A methionine on one strand of the TusA-related sulfurtransferase from Alicyclobacillaceae marked the site on this target. With a leucine and a valine, it formed a hydrophobic patch bordered by polar and charged side chains. All structures and outcomes described here were computed, and none was measured.

Target sequence: MDIAEQLVVHRSDAVLSIDAREAIRKGFHPRHEILQMVDEAPVGTLCEIHTPHRPGPLISAIQGMGLNVVTMEVEPGHWRLRAMKM

Starting minibinder, 81 residues: SEEDARLVSEVVSERRNAESASEEELESLARRAESLVERSRSRRLRRIARRWLIMVKFFLMAVRERRRREEGEGEEEEDFQ

That methionine was target M84, and its companions were L46 and V70. The binder laid its third helix across them, with its first helix at the edge of the site. Each trial made substitutions in the incumbent, the best binder so far, and was judged against it.

Trial 1 made E78->N near the end of helix 3, where the glutamate's backbone had hydrogen-bonded to target R82. Predicted affinity was lower. The asparagine held no lasting contact, and losing a negative charge near the target's arginines may have loosened this end.

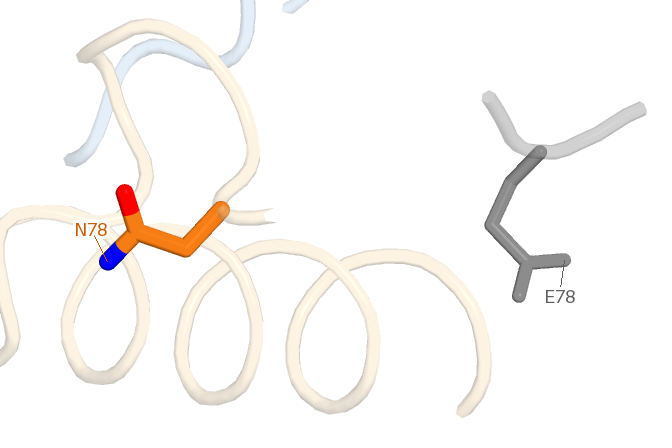
E78->N, with the old side chain gray and the new orange; target residues, blue in other close-ups, are too distant to appear. Each close-up shows one of several predicted models, with close polar atoms joined by dashes; some don't hold up in repeat predictions, and the text doesn't count them.

Trial 2 combined R51->M/A62->W/E77->D along helix 3. R51 had rested against target A14 and hydrogen-bonded to T45 and the D13 backbone, A62 had grazed target V70, and E77 had formed salt bridges with target R80 and R82. Predicted affinity was far lower, and the binder could not be placed reliably. Lost polar contacts or added bulk could each have been responsible.

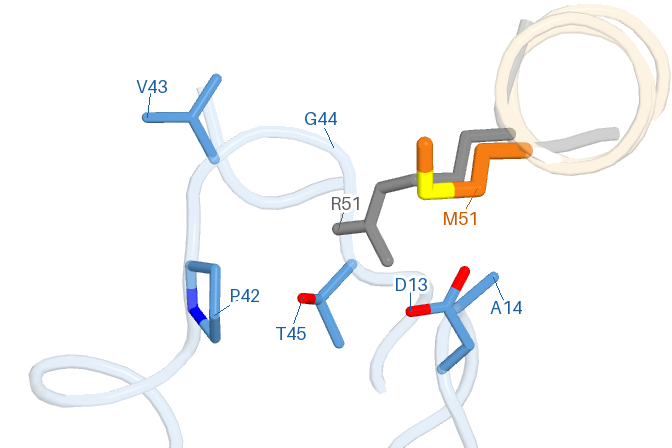
R51->M overlaid on the earlier pose, beside target D13, A14 and T45.

Trial 3 made F58->V/E78->Q. Binder F58, in helix 3, had nestled among target L46, N68, V70, R82, A83 and M84, while E78 had its backbone bond to target R82. The pair gave much lower predicted affinity and no dependable pose. Valine was probably too small to cover the patch, although its effect was not isolated.

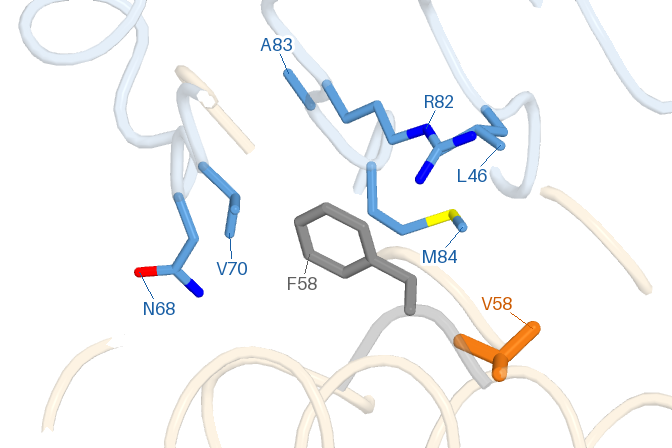
F58->V overlaid on the earlier pose, among target L46, V70, R82 and M84.

In trial 4 the substitutions were R15->A/R51->W/I54->V. R15, in helix 1, had touched target V43 and M86; R51 had engaged target D13, A14 and T45; and I54, in helix 3, had leaned on target L46. Predicted affinity fell steeply. With no clear placement of the binder, the loss could not be assigned to any one change.

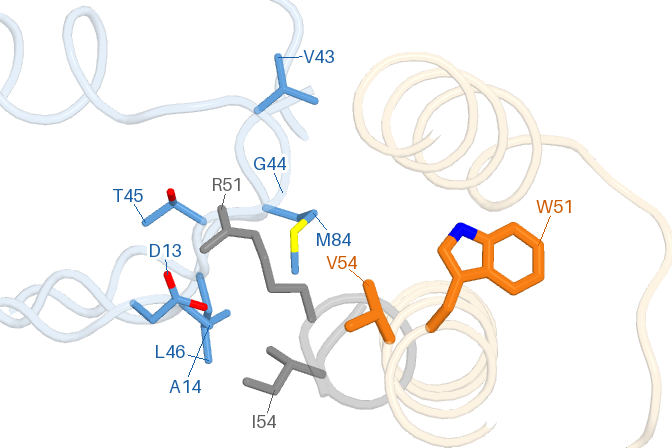
R51->W/I54->V overlaid on the earlier pose, near target D13, A14 and L46.

Trial 5 made E65->Q at a helix 3 position that had no persistent target contact. Predicted affinity was higher, and this variant replaced the start as the incumbent. The glutamine lay against target V70 and hydrogen-bonded to the backbone of V69 and T71. An amide can donate hydrogen bonds where a carboxylate cannot, which likely suited this strand.

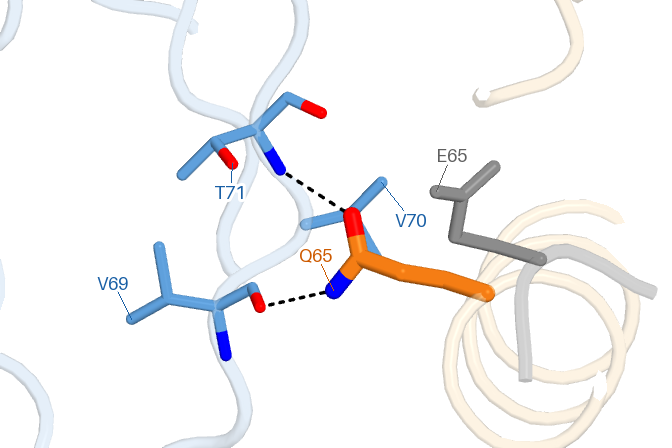
E65->Q alongside target V69, V70 and T71.

Trial 6 made F58->Y, changing the ring that sat among target L46, V70, M84 and their neighbours. Predicted affinity was far lower, with no trustworthy pose. Tyrosine adds only a hydroxyl, suggesting that the patch had either no room or no hydrogen-bonding partner for it.

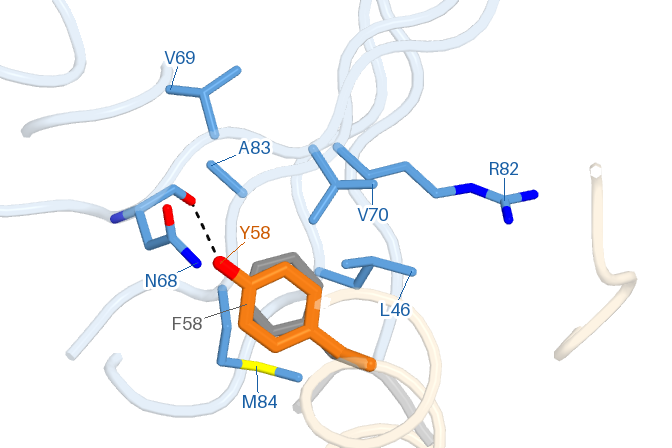
F58->Y among target L46, N68, V70 and M84.

Trial 7 combined R15->V/F58->W/A62->Y. In the incumbent, R15 touched target M86, F58 occupied the hydrophobic patch, and A62 brushed target V70. The result was a much lower predicted affinity and an uncertain placement. Two larger rings a helical turn apart may have crowded the interface, though the substitutions could not be separated.

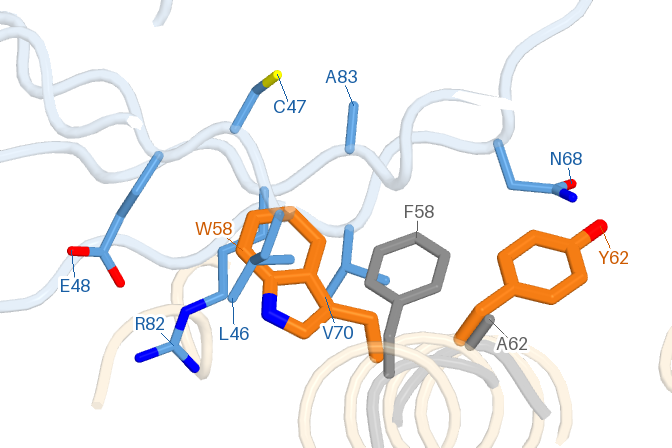
F58->W/A62->Y overlaid on the earlier pose, near target L46, V70 and R82.

Trial 8 made F80->W near the binder's C-terminus, where phenylalanine had lain against target L46 and R82. Predicted affinity was about the same, and the incumbent stayed. The tryptophan kept no regular contact, so those peripheral interactions probably contributed little.

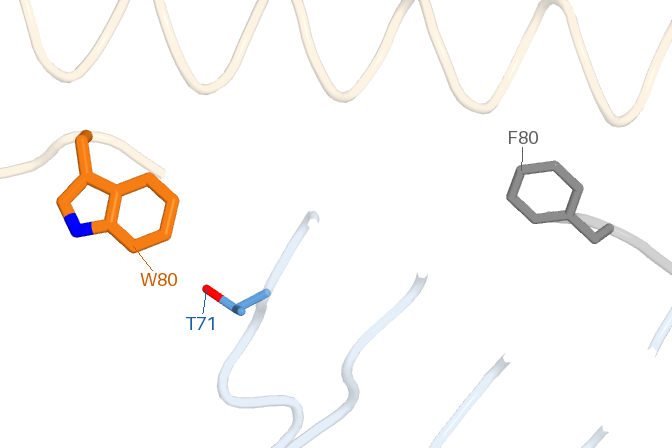
F80->W near target T71, with the old binder overlaid on the new pose.

Trial 9 paired R51->Q/E77->W. R51 had touched target D13 and A14, with a salt bridge to D13 and a hydrogen bond to its backbone; E77 had touched target M72 and paired with R80. Predicted affinity came out lower. The glutamine retained only target A14, and the tryptophan met target V70. Packing apparently failed to make up for the lost charge pairing, at either or both positions.

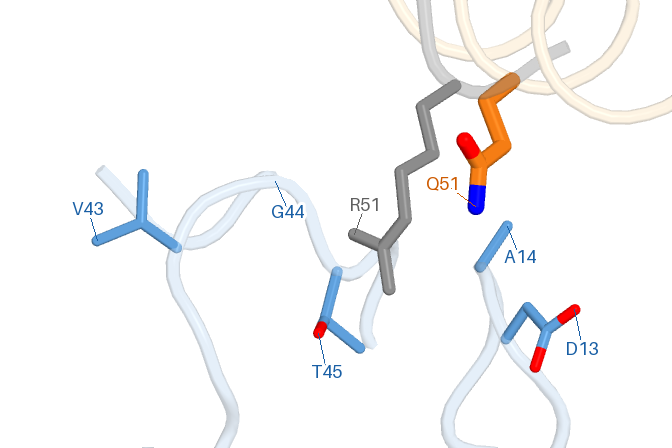
R51->Q beside target D13, A14 and T45.

Trial 10 made I54->F, replacing the isoleucine that rested on target L46. Predicted affinity dropped sharply, and no convincing pose emerged. A rigid ring may have been too bulky for the space beside binder F58.

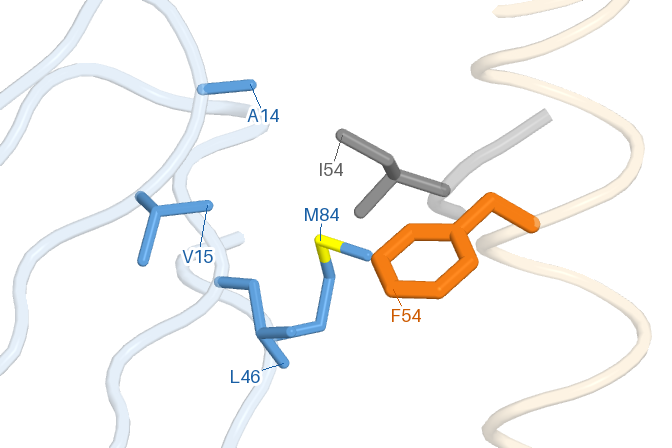
I54->F near target A14, V15, L46 and M84.

Trial 11 brought together R51->I/M61->V/F80->Y. R51 had held target D13 and A14, M61 in helix 3 had lain across target V70 and R82, and F80 had touched target L46 and R82. Predicted affinity was far lower, leaving the pose unresolved. Losing the arginine was one plausible cause; putting two beta-branched residues into a helix was another.

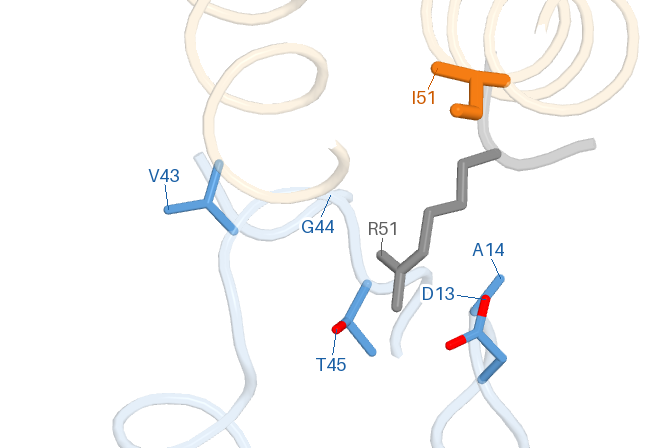
R51->I overlaid on the earlier pose, beside target D13 and A14.

Trial 12 made A21->M/W52->V/M61->E. Neither A21, in a binder loop, nor W52, in helix 3, had consistently touched the target, whereas M61 had contacted target V70 and R82. Predicted affinity rose, and all three substitutions entered the incumbent. The glutamate kept target V70 and formed salt bridges with R80 and R82, while the other two positions still lacked stable contacts. Binder E19 also gained a hydrogen bond to target N68. Charge complementarity was a likely explanation, but the glutamate was not tested alone.

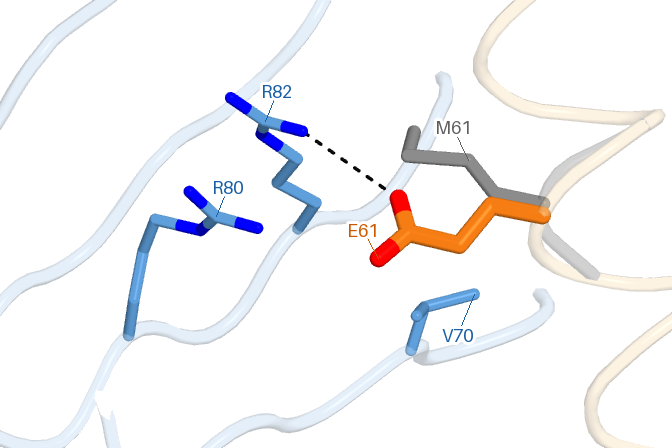
M61->E with target V70, R80 and R82.

Trial 13 made I54->Y, again at the binder's contact with target L46. This gave a far lower predicted affinity. The tyrosine lay against target A14 and V15 instead of L46. Together with the phenylalanine result, this suggested that aromatic rings fitted poorly in the isoleucine's place.

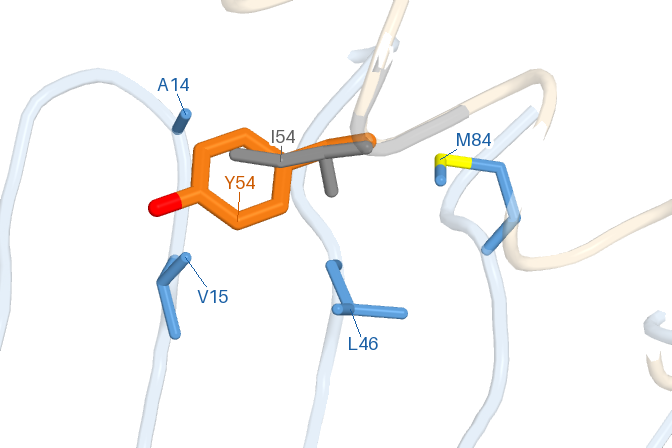
I54->Y with target A14, V15, L46 and M84.

Trial 14 made N17->H in helix 1, where asparagine had only skimmed target M86. Predicted affinity was essentially unchanged, so the incumbent remained. The histidine found no regular partner, and although binder R15 picked up target V43, these fringe contacts seemed to matter little.

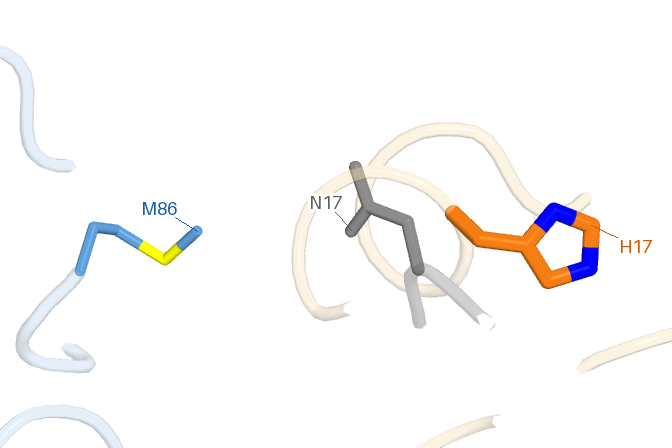
N17->H near target M86.

Trial 15 made R51->W alone, replacing the arginine that engaged target D13 and A14. Predicted affinity was much lower. The tryptophan scarcely reached target G44, and binder F59 lost its contacts with target M84 and M86. The bulky, neutral ring appeared both to forfeit the polar interactions and to unsettle packing farther along the helix.

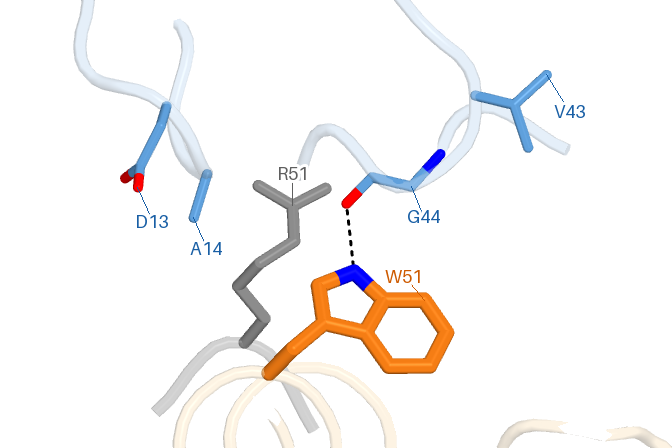
R51->W near target D13, A14, V43 and G44.

Trial 16 paired F58->L/E61->M. F58 had filled the hydrophobic patch, and E61 had touched target V70 while pairing with R80 and R82. Predicted affinity fell a long way, with no reliable placement. Since earlier incumbents had docked with methionine at binder position 61, the smaller, nonplanar leucine was the stronger suspect, though both could have contributed.

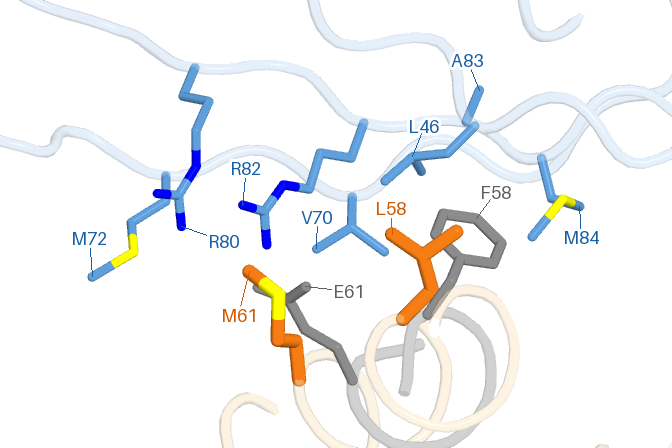
F58->L/E61->M among target L46, V70, R80, R82 and M84.

Trial 17 made R15->A/E19->R in helix 1. By then R15 had no sustained contact, while E19 hydrogen-bonded to target N68. Predicted affinity was higher, and both substitutions were carried forward. The new arginine kept a bond to target N68 and added one to the G66 backbone, while the alanine had no steady partner. Arginine's reach and hydrogen-bond donors plausibly suited this loop, but removing binder R15 may also have helped.

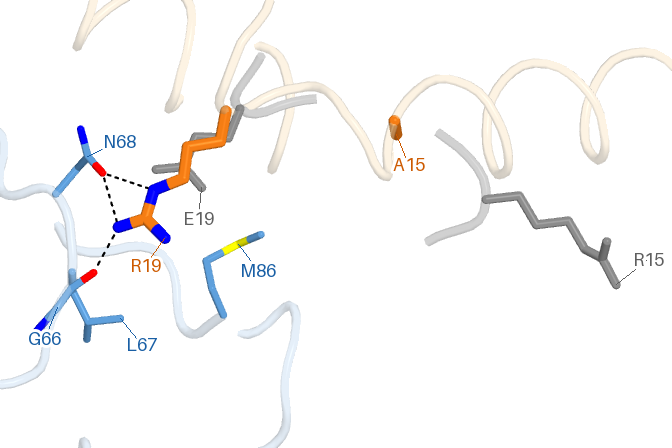
R15->A/E19->R near target G66, L67, N68 and M86.

Trial 18 made F58->W alone, at the ring surrounded by target L46, N68, V70, R82, A83 and M84. Predicted affinity was far lower, and the binder had no well-defined pose. The larger indole probably overfilled the site.

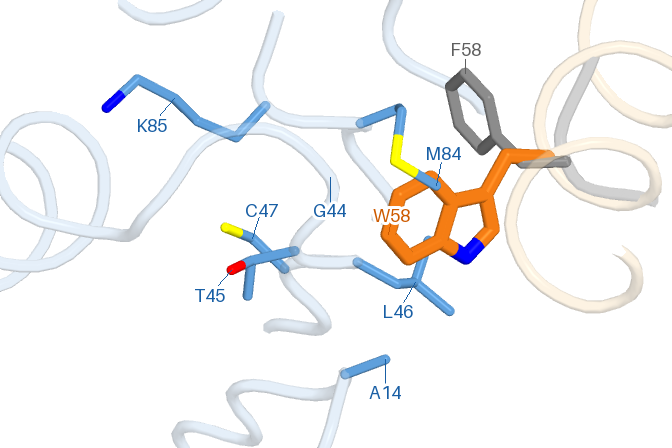
F58->W overlaid on the earlier pose, near target A14, L46 and M84.

The best design overall was the incumbent from trial 17. It carried R15->A/E19->R/A21->M/W52->V/M61->E/E65->Q, with a confidently modelled interface and far higher predicted affinity than the start.

Final sequence: SEEDARLVSEVVSEARNARSMSEEELESLARRAESLVERSRSRRLRRIARRVLIMVKFFLEAVRQRRRREEGEGEEEEDFQ

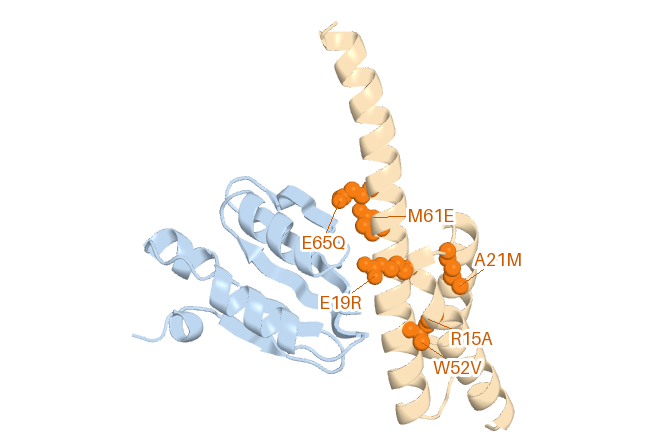
The final complex, with the target pale blue, the binder pale orange and side chains that differ from the start as orange spheres.

For this target, the predictions favored a closely fitted hydrophobic centre on binder helix 3: phenylalanine at 58 among target L46, V70 and M84, and isoleucine at 54 against target L46. Binder M55 and F59 also covered target M84, though neither was varied. Around that centre they favored arginine at 51 beside target D13 and A14, and glutamine at 65 along the backbone of the target's V70 strand. Glutamate at 61 near the target's arginines and arginine at 19 by target G66 and N68 were favored only as parts of combined substitutions. In the final model, binder R51 and E61 kept their packing but not their earlier salt bridges, so the role of charge there remained an inference.

The changes to avoid, by these predictions, were a larger or more polar ring at binder position 58, probably also a smaller aliphatic side chain there, an aromatic ring at 54, loss of the arginine at 51, and asparagine in place of the glutamate at 78.